Designing a minibinder against an immunity protein 35 domain from Hymenobacter

Much of this site is loop, where oily side chains lie among exposed backbone groups and scattered charges. A binder must cover the nonpolar parts while replacing the hydrogen bonds that the polar parts make with water. The target is an immunity protein 35 domain-containing protein from Hymenobacter, possibly just one domain of it, and the binder has 84 residues. All structures and binding outcomes here are predictions from modeling, not measurements.

Target sequence: MLSFEEAYLIALCELEKLNANSYGDPYAVTDCVLVDKHILTKPYGWIFVYNSKRFLETKDIGYGLLGNAPFIVNRYDGSVTVTSTAHELKHYLAEYEKEHGY

Starting binder: SKKELIEEAKKEIKEAQEKGEPIDPADNPRVVREVKKAIREAEKEGKLKIVDDDDGITVVETDDKLIFIVEKDLTFSVVIIPLN

Backbone model:
Amino acid sequence: MLSFEEAYLIALCELEKLNANSYGDPYAVTDCVLVDKHILTKPYGWIFVYNSKRFLETKDIGYGLLGNAPFIVNRYDGSVTVTSTAHELKHYLAEYEKEHGY
Amino acid sequence: SKKELIEEAKKEIKEAQEKGEPIDPADNPRVVREVKKAIREAEKEGKLKIVDDDDGITVVETDDKLIFIVEKDLTFSVVIIPLN
């Protein structure tokens, strides 16, 4: 069972993958950071939100990350589940909870 | 008119959100990449036009499309309407 600090490290590793996965794409965002104020805590884990550091500092949509779906770190096994921006977050949390019996 | 198209599209997006229906294509990775490219190229050429920005929806016009950037809690999805 993970502590919050362990889950936060997993979330940082997930962002490192996103930031590294843009080889040869001049339009890729490479400065993703977690938004600590938007972390949701649930009995089964945590939900992390992220965006471009440049966007968070300037609010210029040209720097913004699009399709930056929040992701869930499971407290019990450390698995990462990416949601979608097609619905509000609560929709995907309800699906996740139903699927896992939470 | 273009203005009417924008207002109709915004209403449809808001209605979908209220009904709990998905926004499409929202966060499809290929579409997101094309939108980022279009925005960056329009900025570089001085052609980026933000034609509306309220109620969590930013509308960006390029030469051949309207891009609706839909924001909730610092997460963003997109809707595209071609101009042809």

Each trial changes the binder and is compared with the template, the best design so far.

Trial 1 is E43Q. Glu43, on the binder's second helix, sits near the like-charged target Asp60. Predicted binding is unchanged, and the template stays. Gln43 hydrogen-bonds to that aspartate, but water may screen the original repulsion enough that relieving it earns little.

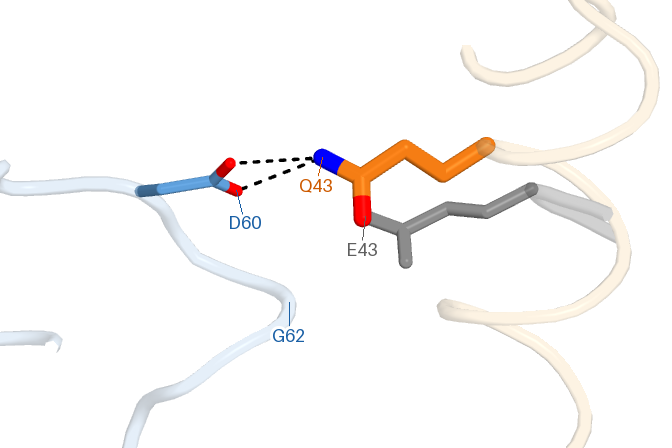
E43Q near target Asp60 and Gly62, with the old side chain gray, the new one orange and target residues blue. Here and below, any dashes link polar atoms that lie close in one sampled model; the text counts only contacts that most of the models share.

In trial 2, R33Q replaces an arginine on the same helix that lies against target Asp25 and forms a salt bridge with it. Predicted binding is weaker. No reliable bound structure emerges, though losing the charge pair is a plausible cause.

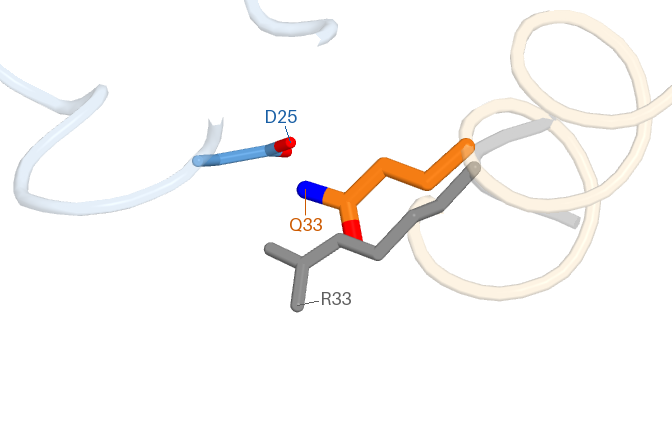
R33Q beside target Asp25.

Trial 3, K37F, alters a lysine one turn along that rests on target Tyr27. The change is predicted to be harmful. The complex is too uncertain to interpret, but a rigid, oily ring may suit this spot less than a flexible, charged chain.

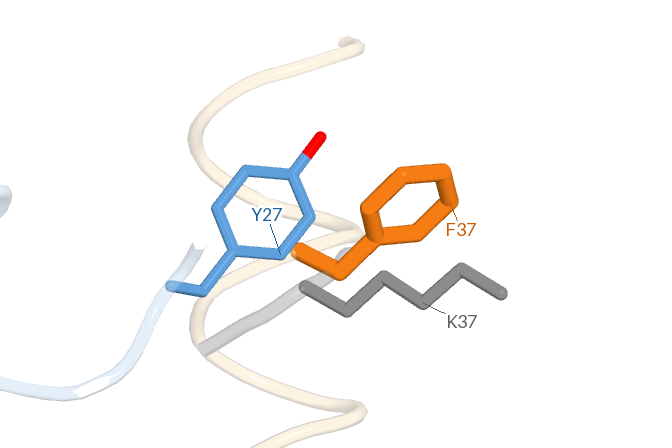
K37F beside target Tyr27.

Trial 4 combines V32L/F76L. Val32, on the second helix, touches target Leu66. Phe76, on the fourth strand, touches target Phe55, Ile61 and Leu66, while its backbone hydrogen-bonds to target Gly67, Asn68 and Thr85. Predicted binding is improved, and this becomes the template. Both leucines contact target Leu66. Leu76 also meets target Phe55 and Gly64 and keeps the bonds to Gly67 and Asn68. The pair may fit more snugly around Leu66, but neither change can be credited alone.

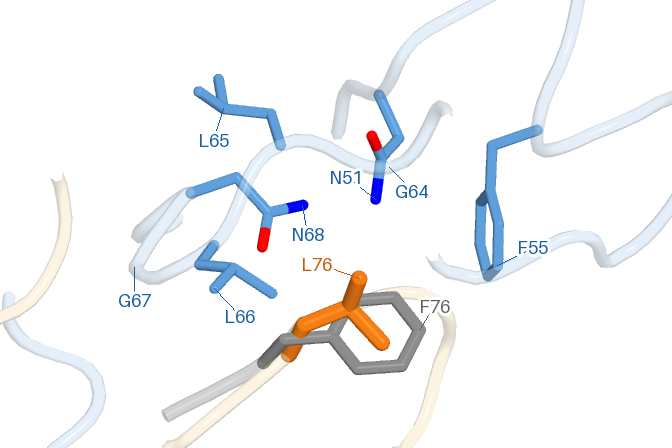
F76L among target Phe55, Gly64, Leu66, Gly67 and Asn68.

Trial 5 is R40K/L74G. Helical Arg40 only grazes target Tyr27 and Gly62. Leu74, in a loop, nestles against target Val35, His38 and Leu56, with backbone hydrogen bonds to target Asn51 and Asn68. This design is expected to be a weaker binder. Lys40 rests on Tyr27, while Gly74 keeps only the Asn68 bond. The vacated pocket is the likelier cause, though the two changes are confounded.

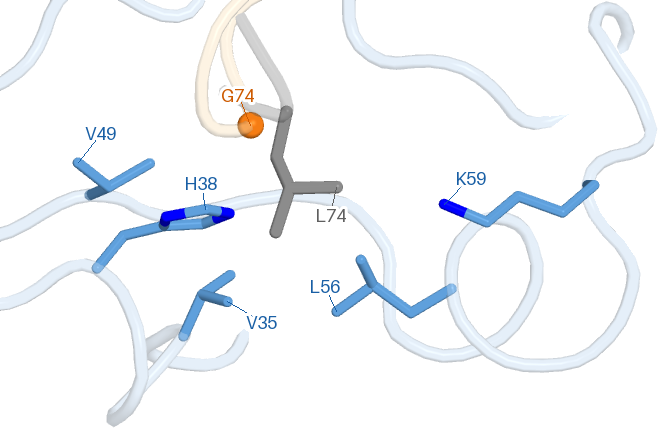
L74G with target Val35, His38 and Leu56.

In trial 6, D27H replaces a loop aspartate that hydrogen-bonds to target Ser84. Predicted binding is reduced. His27 keeps that bond, adds one to target Thr85, and lies against both residues and Ala86. These richer contacts do not explain the result.

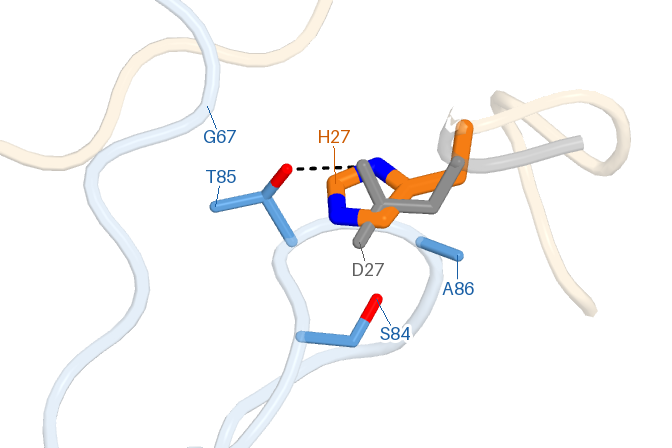
D27H beside target Ser84, Thr85 and Ala86.

Trial 7, V60A, trims a valine on the second strand that just brushes target Ile61. Predicted binding is weaker. Ala60 has no consistent contact with the target. Valine favors strands more than alanine does, so the cost may lie in the binder's own fold.

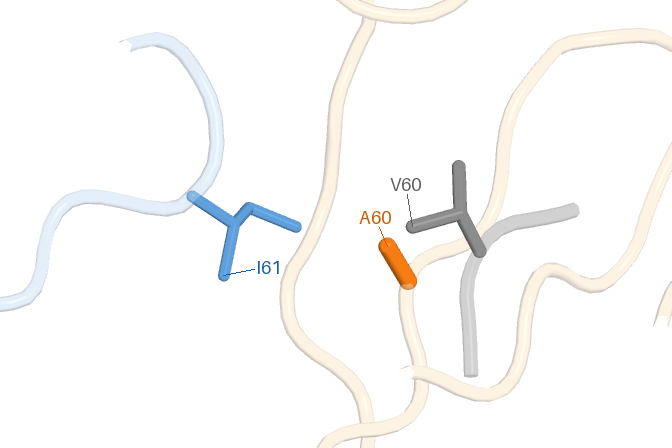
V60A near target Ile61.

Trial 8 is P22V/L76S. The loop residue Pro22 leans on target His87, and Leu76 lies against target Phe55, Gly64 and Leu66. The pair is predicted to be harmful. Val22 touches target Ala86 instead, and binder Ile23 loses its backbone bond to that alanine. Ser76 retains its backbone bonds and Leu66 contact but no longer reaches Phe55 or Gly64. A looser loop, poorer nonpolar cover or both could be responsible.

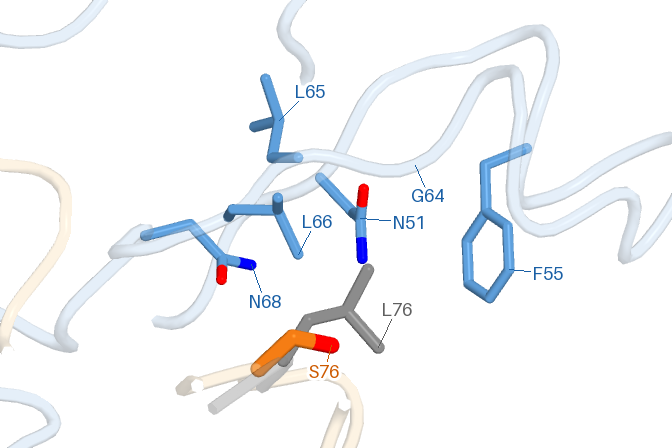
L76S among target Phe55, Gly64 and Leu66.

In trial 9, Q17R changes a glutamine on the first helix that scarcely reaches target Glu88. The result is expected to be a stronger binder and becomes the template. Arg17 lies along Glu88 and hydrogen-bonds to the backbone of target Ala86. Its length probably supplies the reach, and its charge should suit the acidic neighbor, although no salt bridge appears.

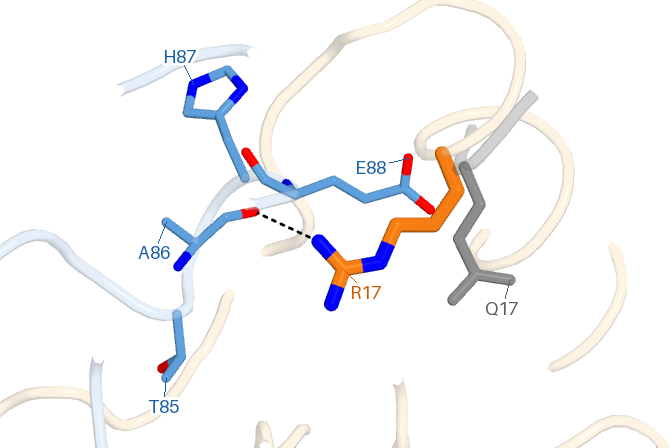
Q17R near target Ala86, His87 and Glu88.

Trial 10 makes L74G alone, removing the side chain held by target Val35, His38 and Leu56. Predicted binding is reduced. Gly74 keeps the backbone bonds to both target Asn51 and Asn68, which suggests that the leucine matters for filling the pocket, and perhaps for steadying its loop.

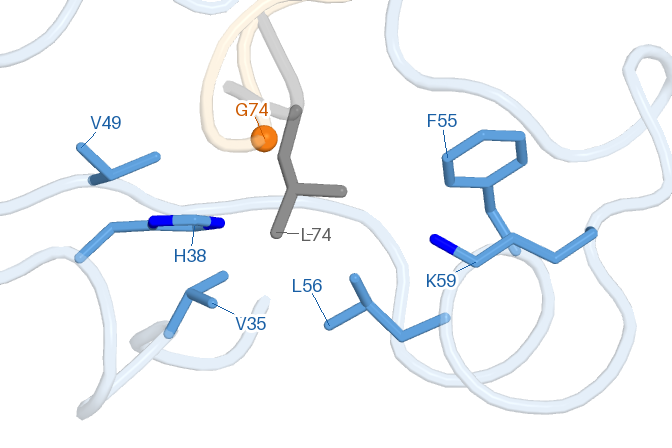
L74G with target Val35, His38, Val49 and Leu56.

Trial 11, I23F, alters a loop residue that pairs backbone to backbone with target Ala86. Predicted binding is weaker. Phe23 only skims target Thr85 and Ala86, and the pairing disappears, as does the bond from binder Gly20 to target His87. The bulky ring probably displaces the loop.

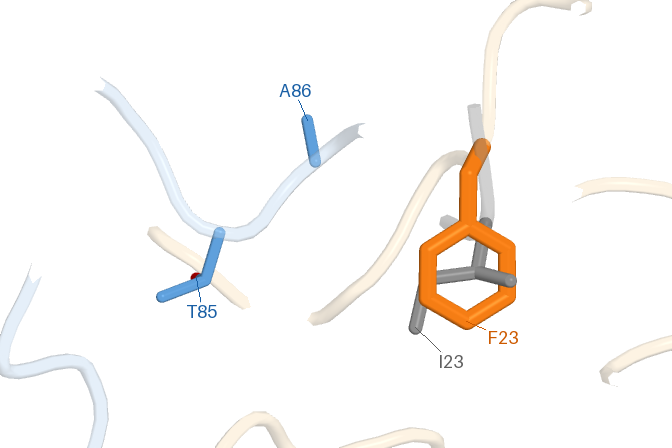
I23F near target Thr85 and Ala86.

Trial 12 is K37R, at the lysine resting on target Tyr27. The change is predicted to be harmless, and the template stays. Arg37 makes the same contact. Set beside the phenylalanine result, this suggests that either long, positive side chain serves here.

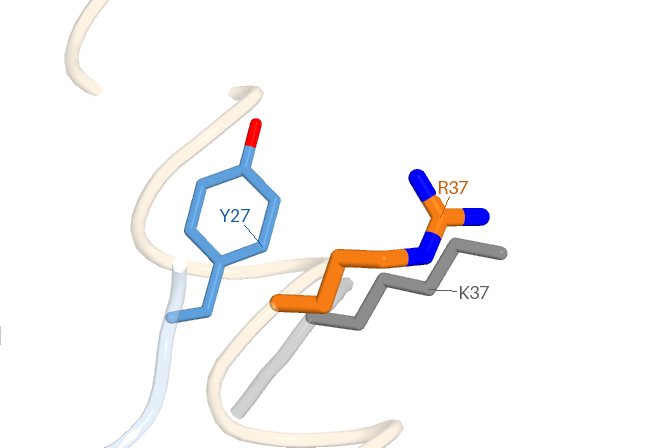
K37R beside target Tyr27.

In trial 13, E41L replaces a glutamate on the second helix that hydrogen-bonds to target Tyr27. Predicted binding is unchanged, so the change is not carried forward. Leu41 hardly meets the ring. The lost bond was probably worth little, since water can take its place.

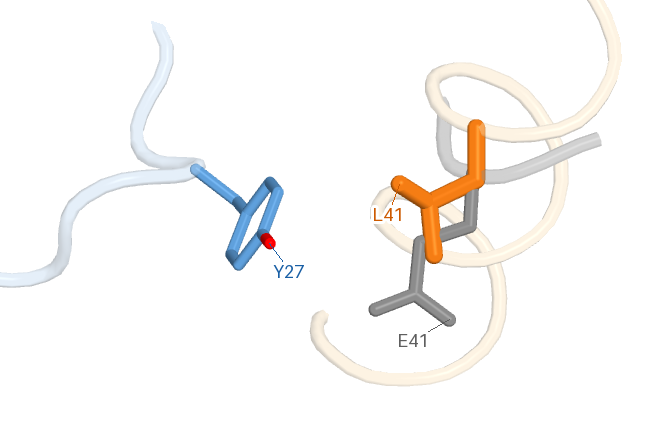
E41L near target Tyr27.

Trial 14, K36L, changes a lysine on that helix that hydrogen-bonds to the backbone of target Gly62 and Gly64. Predicted binding is greatly improved, giving a new template. Leu36 settles against target Tyr27, Gly62 and Leu66, and binder Ile39 gains contact with target Ile61 and Gly62. Lysine probably pays heavily to shed water in this largely nonpolar hollow, whereas leucine benefits from burial.

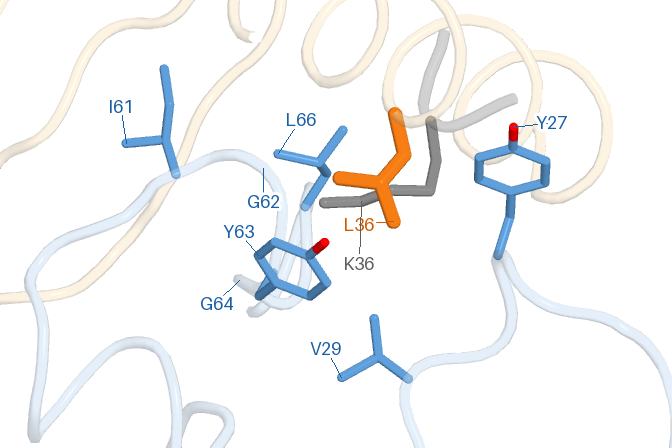
K36L among target Tyr27, Gly62, Gly64 and Leu66.

Trial 15 is V78S, at a valine on the fourth strand that touches target Leu66. Predicted binding is much weaker. The model finds no dependable placement for the binder. A small polar group likely disrupts the oily cluster around Leu66, and may also destabilize the strand.

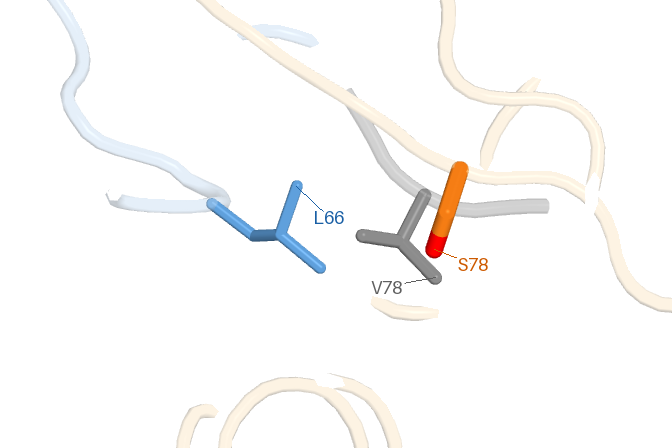
V78S beside target Leu66.

In trial 16, L74V shortens the leucine that contacts target Val35, His38 and Leu56. This is expected to be a far weaker binder. Val74 keeps the backbone bonds and the Val35 and Leu56 contacts, but trades His38 for target Val49. Since glycine also fares poorly, the pocket seems to need leucine's reach and shape as well as nonpolar character.

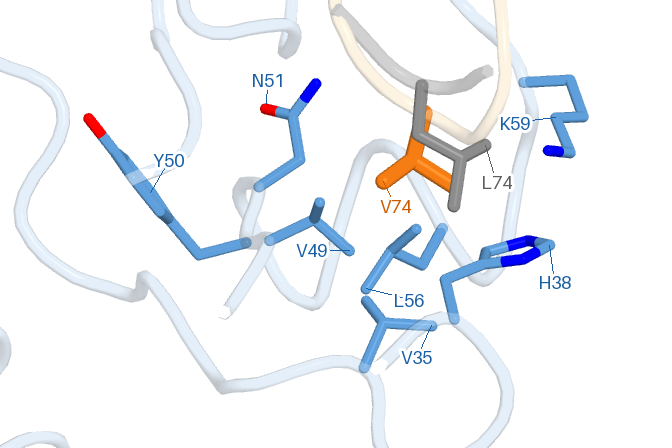
L74V with target Val35, His38, Val49 and Leu56.

Trial 17 combines L36M/L76E. Leu36 touches target Tyr27 and Gly62, Leu76 touches target Phe55 and Gly64, and both meet target Leu66. Predicted binding is sharply reduced, and no trustworthy complex results. Burying glutamate's charge among oily groups is the more obvious liability, but methionine's share is unknown.

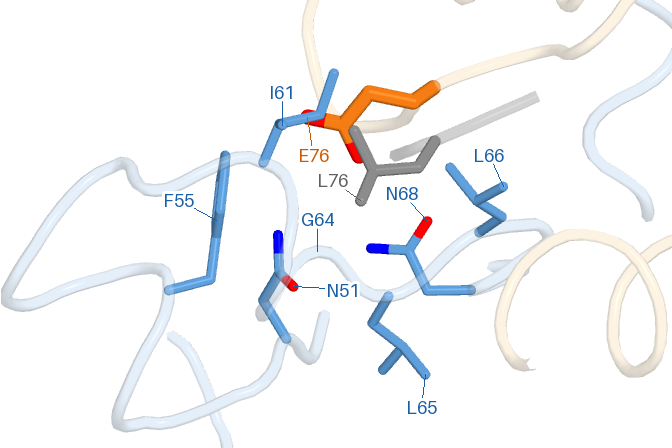
L76E among target Phe55, Ile61, Gly64 and Leu66.

Trial 18 is R33Y/E43D. Arg33 forms the salt bridge with target Asp25, and Glu43 sits near target Asp60. Together the changes are predicted to be very harmful. Tyr33 hydrogen-bonds to Asp25 and touches target Tyr27, while Asp43 leaves the like charges close. The missing salt bridge is a suspect, though this pair cannot settle the matter.

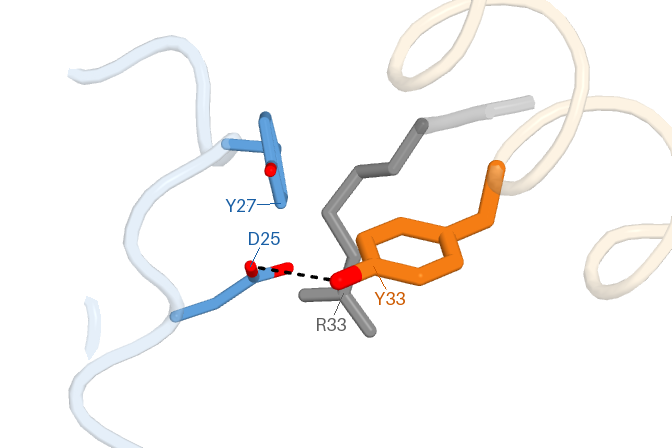
R33Y near target Asp25 and Tyr27.

Trial 19 applies R33Y alone to the arginine paired with target Asp25. Predicted binding is much weaker, so this change suffices without E43D. Tyr33 hydrogen-bonds to the aspartate, while binder Ile23 and Pro25 lose their packing against target Ala86. Glutamine and tyrosine are both neutral, which points to the positive charge as what this position needs.

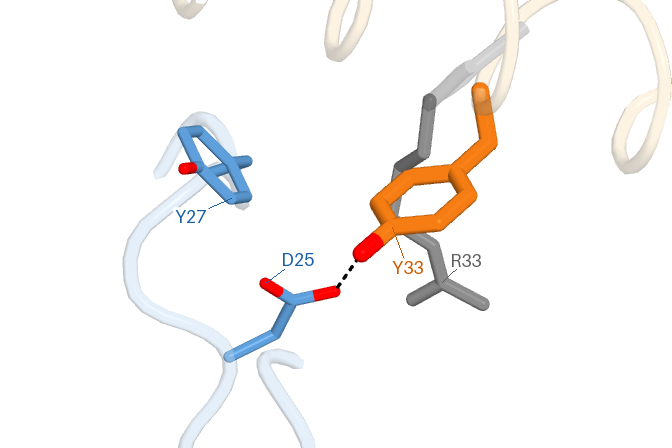
R33Y with target Asp25 and Tyr27.

The best design is the template from trial 14, carrying Q17R/V32L/K36L/F76L. Its interface is modeled with confidence, and its predicted binding is much stronger than that of the starting design.

Final binder: SKKELIEEAKKEIKEAREKGEPIDPADNPRVLREVLKAIREAEKEGKLKIVDDDDGITVVETDDKLIFIVEKDLTLSVVIIPLN

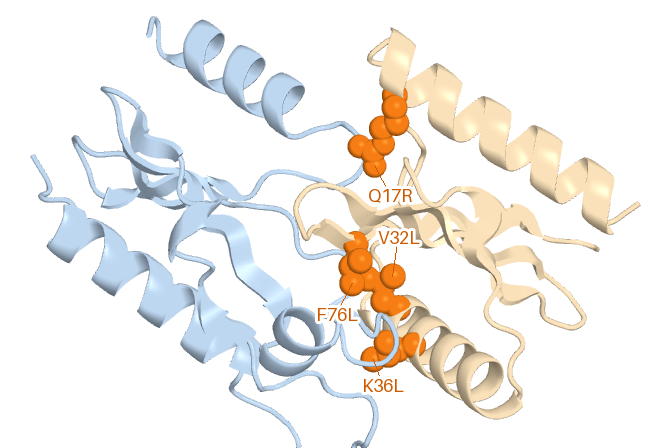
The whole final complex, with the target pale blue, the binder pale orange and side chains that differ from the start as orange spheres.

The predictions favor a nonpolar cluster around target Leu66, built from binder Leu32, Val35, Leu36, Ile39, Leu76 and Val78, with leucine at 36 giving the largest gain. They also favor leucine at binder position 74, in the pocket of target Val35, His38 and Leu56. Around these, the preferred binder residues are arginine at 33 facing target Asp25, arginine at 17 near target Glu88, and lysine or arginine at 37 on target Tyr27. Backbone hydrogen bonds from binder Ile23, Leu74 and Leu76 appear worth preserving, while positions 41 and 43 tolerate the single changes tried.

The predictions argue against polar or charged groups in the oily cluster, shorter side chains at binder positions 60 and 74, neutral residues at 33, and rings at 23, 27 or 37.